Fitting a minibinder to an archaeal LSM protein

A phenylalanine sits on a loop of the target, an LSM domain-containing protein from Euryarchaeota. The site around it takes in a strand bearing a threonine and an arginine, and a helix rich in aromatic side chains. The binder is a 94-residue helical miniprotein. Every structure and binding effect described here is computed, and none has been measured.

Target sequence: MPAKRKYWDEFERNLGKLVEVHTFDGKVYRGFLSSYEEKHGNIYLERVKEKREIDGEERFEVVEGVGIAFRGHNVTRIIFLER

Starting binder: SKKEKVLEEIAEIIKEVFDELKKEYPDFDAEEFADDYEDIEEGEGMFFLIHLYDLMSLVGREPAREKIISLMRDNNLQNDVPELVKALKEVLNQ

Computed backbone of the complex, before any changes:
């Protein structure tokens, strides 16, 4: 079974759940997986927080807006944080 | 080209990690790993990188992960994971 099929199945099982996304520019986001598109590798998160360093401490800060679309080629890591 | 040379450099880093991985995990098959990703699309490159980084963590090569990310970012190779897989397959056949 191609490895990519396992990952797309994992996205389907994690719809509506909290995930963490890392991008090539070194940013880290957490949000709830609202949808994905296999053809272009797009991932859509809602209620997104971005990891920031504030006064030497790391914390996740709310990102304003309805959500964030990630293009798959900008993603370096995905962590499924539930179950 | 410059991109091709950088892709070869990244592939050699990956091979070094795979050589270490084979020592600790004799059932690991580097060619099978690469073959599993031969037909990925550009947007699916994240799956190759995720799996690769997990393998690097098994042998404590997290610095190699950061170098690969930097090489790809600094050379605009984010869309070129399919080409990286091809370069890796060539390095593994040497």
């Amino acid at each position: 079974m191609p490895a990519k099929r396992k990952y797309w199945d994992e996205f389907e099982r994690n719809l509506g759940k909290l995930v963490e996304v890392h991008t090539f520019d070194g940013k880290v986001y957490r949000g709830f997986l609202s949808s994905y598109e296999e053809k272009h590798g797009n991932i859509y998160l809602e209620r997104v927080k971005e990891k920031r360093e504030i006064d030497g401490e790391e914390r996740f800060e709310v990102v304003e807006g309805v959500g964030i679309a990630f293009r798959g080629h900008n993603v370096t890591r995905i962590i499924f944080l539930e179950r | 080209s410059k991109k091709e040379k950088v892709l070869e450099e990244i592939a050699e880093i990956i091979k070094e990690v795979f050589d270490e991985l084979k020592k600790e995990y004799p059932d690991f098959d580097a060619e099978e790993f690469a073959d599993d990703y031969e037909d990925i699309e550009e947007g699916e490159g994240m799956f190759f990188l995720i799996h690769l980084y997990d393998l690097m963590s098994l042998v404590g090569r997290e610095p190699a992960r950061e170098k690969i990310i930097s090489l790809m970012r600094d050379n605009n190779l984010q869309n070129d994971v399919p080409e990286l897989v091809k370069a890796l397959k060539e390095v593994l056949n040497q």

At the outset, the binder's third helix lays M46 and F47 against the target's aromatic helix, while L49, I69, M72 and Q78 gather around the target's loop phenylalanine, F24. Each step makes one change to the template, meaning the best design so far, and is judged against it.

The first step is R65→W, in the binder's fourth helix, where the arginine lies close to the target's R77. Predicted binding is greatly improved, and this design becomes the template. The tryptophan rests against the target's T76 and R77, and the binder's L49 now reaches T76 too. The change probably removes repulsion between two positive charges while adding a broad ring for the strand to lean on, though the two effects cannot be separated here.

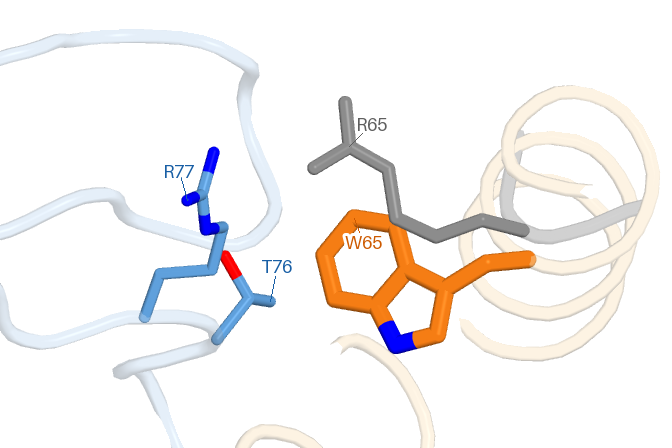
R65→W beside the target's T76 and R77, with the old side chain in gray, the new one in orange and target residues in blue. Only one of the repeated predictions is pictured each time, with dashes for its possible hydrogen bonds; the text follows the consensus of the predictions, so the two can differ.

Next comes L49→T, at a leucine that touches the target's F24 and T76. The variant is predicted to bind worse, so leucine stays. Threonine hydrogen-bonds to the backbone of T76 but gives up the packing on both residues, and the binder's E44 loses its hold on the target's W8. One polar bond seems a poor trade for that nonpolar contact.

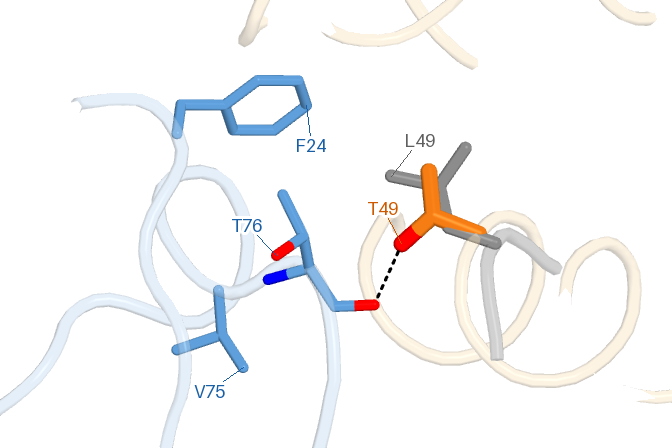
L49→T with the target's F24, V75 and T76.

L49→Y puts a larger side chain against the same F24 and T76. This is predicted to weaken binding and is dropped. Tyrosine still touches both, but farther off the binder's Y37 leaves the target's A3, and E44 again leaves W8. The bulkier ring may shift how the binder sits.

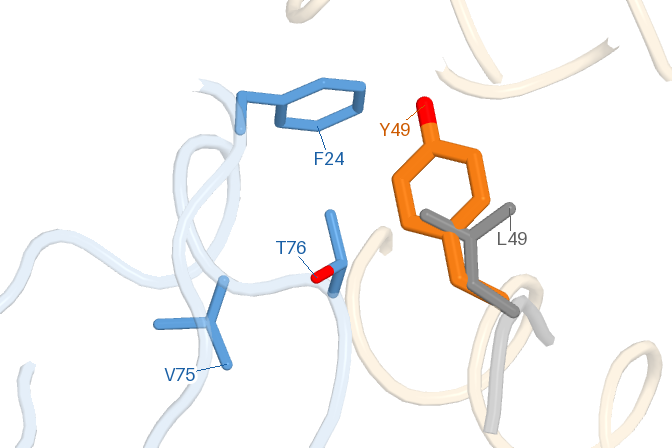
L49→Y with the target's F24, V75 and T76.

In the binder's second helix, Y37→M replaces a tyrosine lying against the target's A3. Predicted binding is unchanged, and the template keeps Y37. Methionine covers the same alanine, which suggests that this small nonpolar contact needs neither a ring nor a hydroxyl.

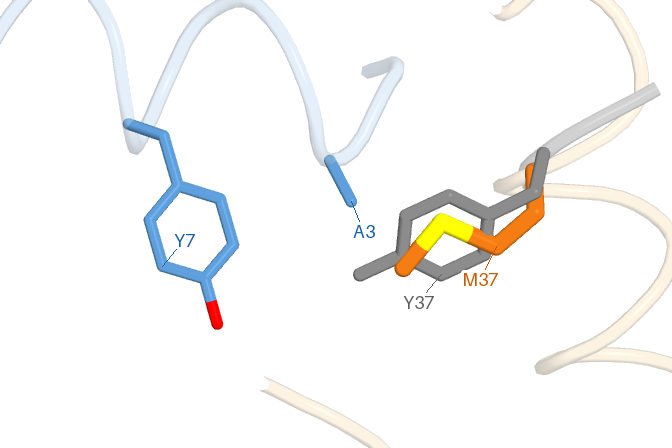
Y37→M near the target's A3 and Y7.

N79→K alters a binder loop residue that rests on the target's H73. The change is predicted to be helpful and joins W65 in the template. Lysine also rests on H73, and the binder's E44 gains packing against the target's K4. The longer chain may suit the histidine better, but such similar contacts do not clearly explain the gain.

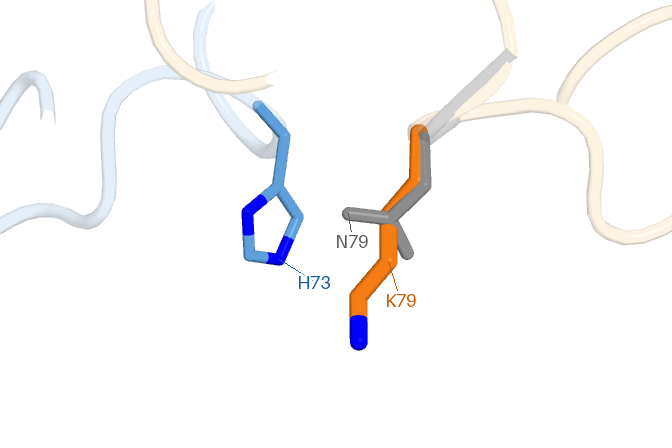
N79→K next to the target's H73.

F47→S changes a phenylalanine in the binder's third helix that nestles among the target's K4, Y7, W8 and F11. Predicted binding is sharply reduced, and F47 is retained. Serine reaches only Y7, and the nearby E44 loses its contacts with W8. A small polar side chain most likely leaves a hole where the ring filled an aromatic cluster.

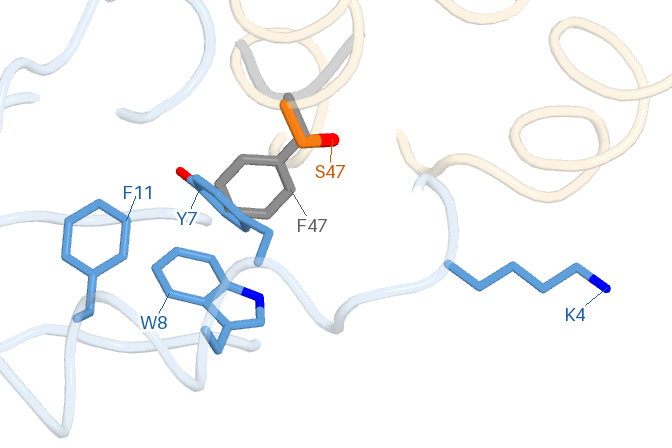
F47→S among the target's K4, Y7, W8 and F11.

Y53→F removes the hydroxyl from a binder tyrosine that, in the current template, lies against the target's R77. The swap is predicted to be harmless, but offers no advantage and is not kept. Phenylalanine meets R77 just as tyrosine does, so the hydroxyl appears dispensable.

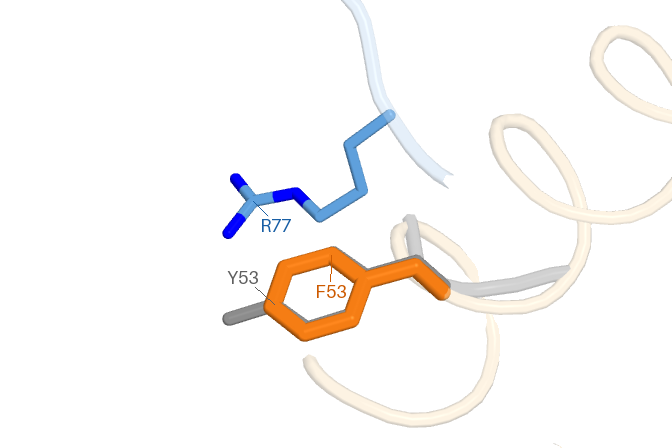
Y53→F beside the target's R77.

K23→E reverses a charge in the binder's first helix, at a lysine with no lasting contact with the target. Predicted binding stays about the same, and so does the template. The glutamate makes no lasting contact either, and is presumably too distant for its charge to matter.

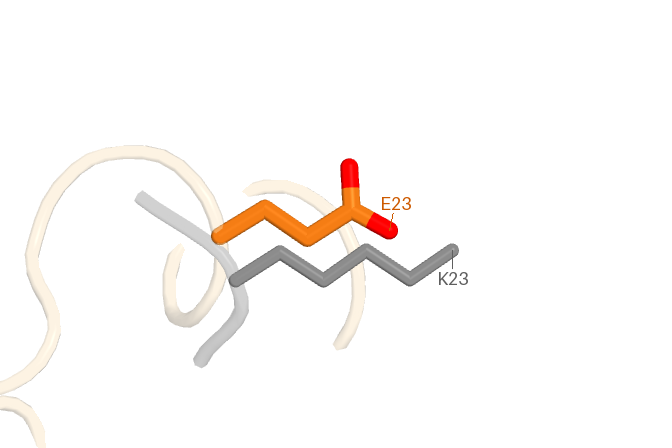
K23→E, with no target residue near enough to be drawn.

Back in the third helix, I50→L rearranges a side chain that presses on the target's R77 and I78. It is predicted to impair binding and is set aside. Leucine touches the target's Y7 instead of those two strand residues. The two side chains are equal in size, so the different branching is the likely cause, turning the contact away from the strand.

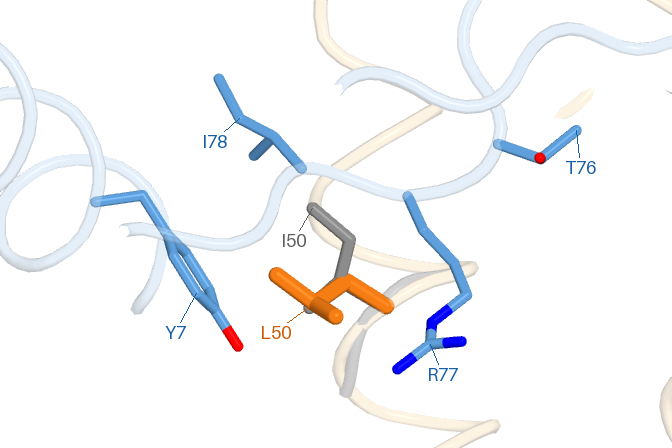
I50→L with the target's Y7, T76, R77 and I78.

I50→S puts a small polar residue in place of the same isoleucine, against R77 and I78. This design is predicted to bind better and becomes the template, now carrying W65, K79 and S50. Serine keeps contact with R77 and hydrogen-bonds to the backbone of I78, while its own backbone bonds to that of T76. A short side chain plausibly lets the helix approach the strand and satisfy its backbone groups, which neither isoleucine's nor leucine's side chain can hydrogen-bond to.

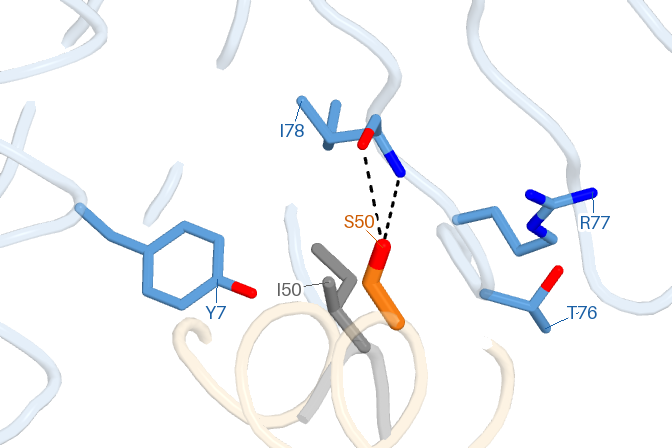
I50→S with the target's Y7, T76, R77 and I78.

Q78→D shortens a binder loop residue that touches the target's F24, and gives it a negative charge. Predicted binding is essentially unchanged, so glutamine remains. Aspartate keeps the F24 contact and adds a hydrogen bond to the target's H73, while the binder's M46 slips off the target's G72 and I78. The gain and the losses may cancel.

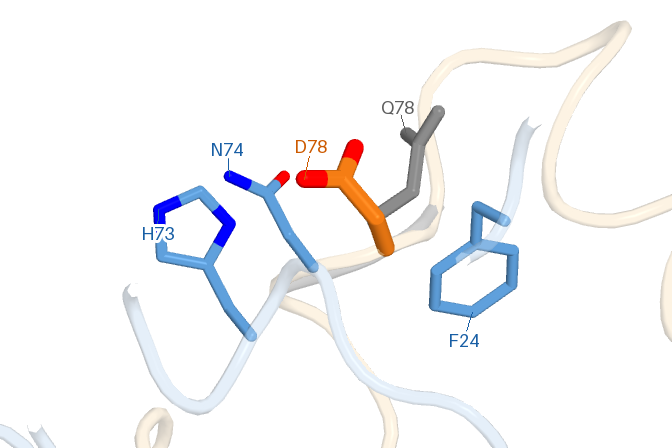
Q78→D near the target's F24, H73 and N74.

D39→Q changes a binder loop aspartate that leans on the target's K4 and shares a hydrogen bond with it involving the backbone. The effect on predicted binding is negligible, and D39 stays. Glutamine preserves the bond but not the packing, and M46 loses touch with the target's I78. The negative charge here does not seem essential, despite the nearby lysine.

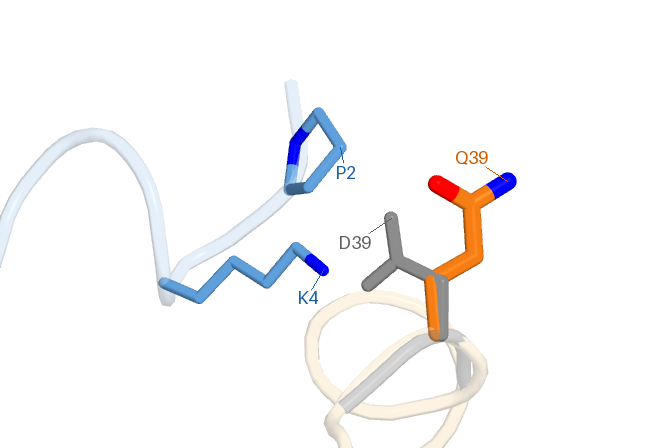
D39→Q near the target's P2 and K4.

Q78→E returns to the binder glutamine beside the target's F24, adding charge without altering length. The variant is predicted to bind about as well as the template and is not adopted. Glutamate still touches F24, while M46 again loses the target's I78. With glutamine, aspartate and glutamate all comparable, this position looks tolerant of either an amide or an acid.

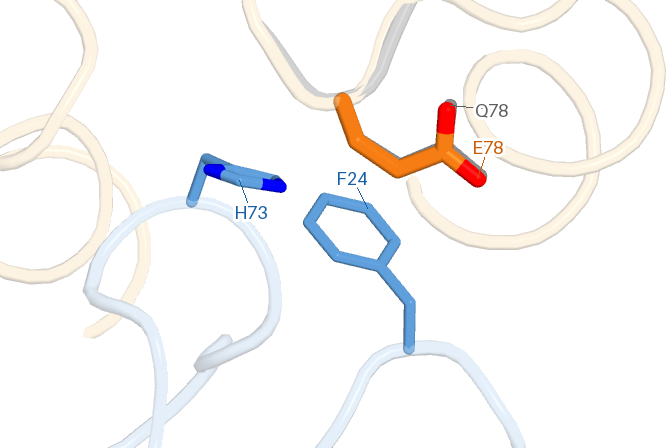
Q78→E near the target's F24 and H73.

W65→Y tries a smaller ring where the binder's tryptophan covers the target's T76 and R77. Predicted binding holds level, and the template keeps tryptophan. Tyrosine trades that packing for a hydrogen bond to the backbone of T76, and M46 loses the target's G72 and I78. Since two uncharged rings do equally well through different contacts, much of the earlier gain may have come from removing the arginine.

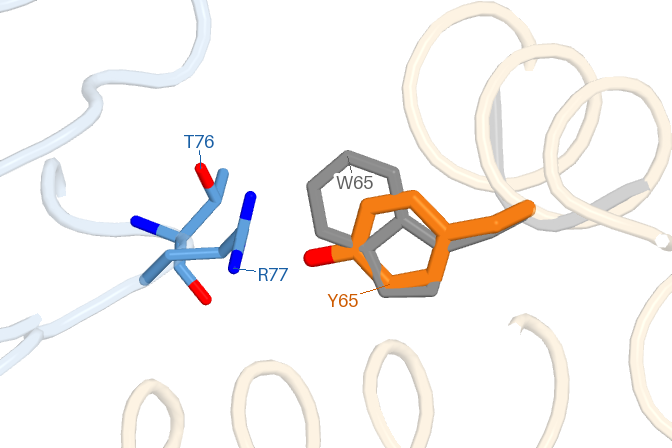
W65→Y beside the target's T76 and R77.

L49→F offers a ring without a hydroxyl in place of the leucine touching the target's F24 and T76. It is predicted to be harmful, and L49 remains. Phenylalanine touches the same two residues, so the contacts alone give no explanation. Taken with threonine and tyrosine, the result suggests a space suited to a medium-sized aliphatic side chain.

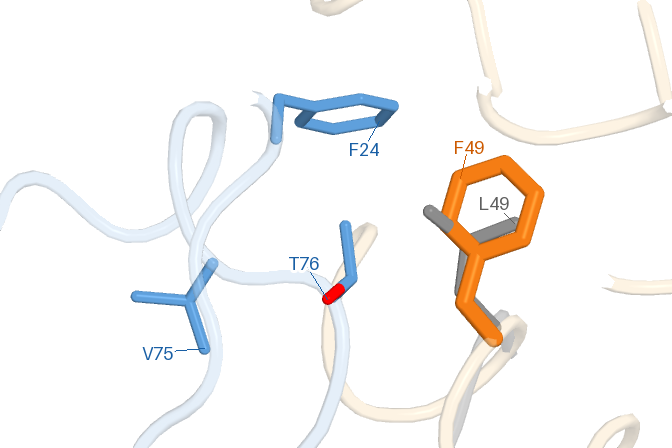
L49→F with the target's F24, V75 and T76.

E44→D shortens a binder loop glutamate that rests on the target's K4 and W8, forming a salt bridge with the lysine and a hydrogen bond with the tryptophan. Predicted binding is little changed, and glutamate is kept. Aspartate retains the packing and salt bridge but loses the hydrogen bond. Nearby, F47 picks up the target's I78 as M46 lets go of it and of G72. The bond to W8 thus looks expendable, so its loss alone probably does not explain the setbacks at positions 47 and 49.

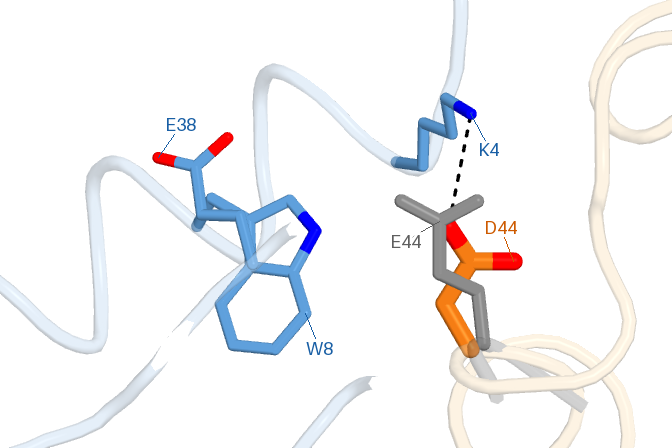
E44→D with the target's K4, W8 and E38.

K79→R exchanges one positive side chain for another where the binder's lysine rests on the target's H73. It is predicted neither to strengthen nor to weaken binding, and lysine stays. Arginine keeps the contact and adds a hydrogen bond to H73, while M46 loses the target's I78. Either long, basic residue seems to serve, and the extra bond brings no net benefit.

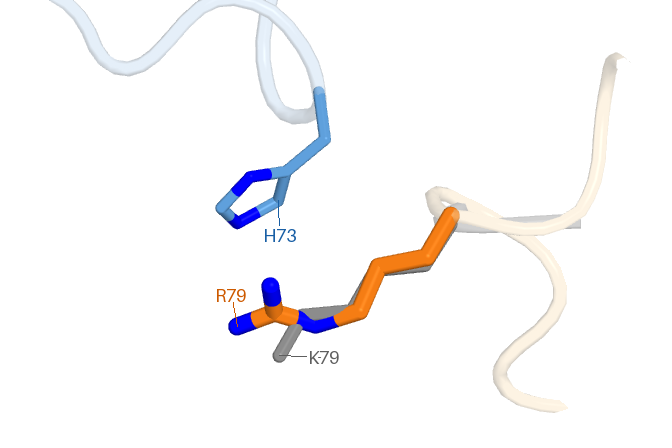
K79→R next to the target's H73.

The best design overall carries R65→W/N79→K/I50→S. It is predicted to bind far better than the starting binder, and its interface is modelled with confidence.

Final binder: SKKEKVLEEIAEIIKEVFDELKKEYPDFDAEEFADDYEDIEEGEGMFFLSHLYDLMSLVGREPAWEKIISLMRDNNLQKDVPELVKALKEVLNQ

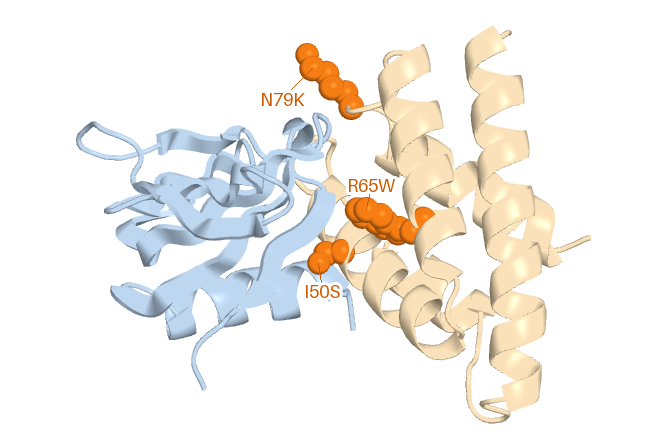
The whole final complex, with the target in pale blue, the binder in pale orange and the side chains that differ from the start as orange spheres.

Against this target, the predictions favor a large aromatic side chain at binder position 47, filling the cluster of K4, Y7, W8 and F11. Along the target's T76–I78 strand, they favor an uncharged ring at 65, either tryptophan or tyrosine, and a small serine at 50 that can bond to the backbone. Leucine is preferred at 49, against the target's F24 and T76, and lysine or arginine at 79, against H73. The binder's M46 and its F24 neighbours I69, M72 and R73 also carry the modelled interface, but are untested. Positions 37, 39, 44, 53 and 78 tolerate the substitutions tried.

The predictions argue against an arginine at 65 facing the target's R77, a serine in place of F47, a ring or threonine at 49, and a bulky aliphatic residue at 50, especially leucine. Nor do they reward every new hydrogen bond, particularly one that costs nonpolar packing.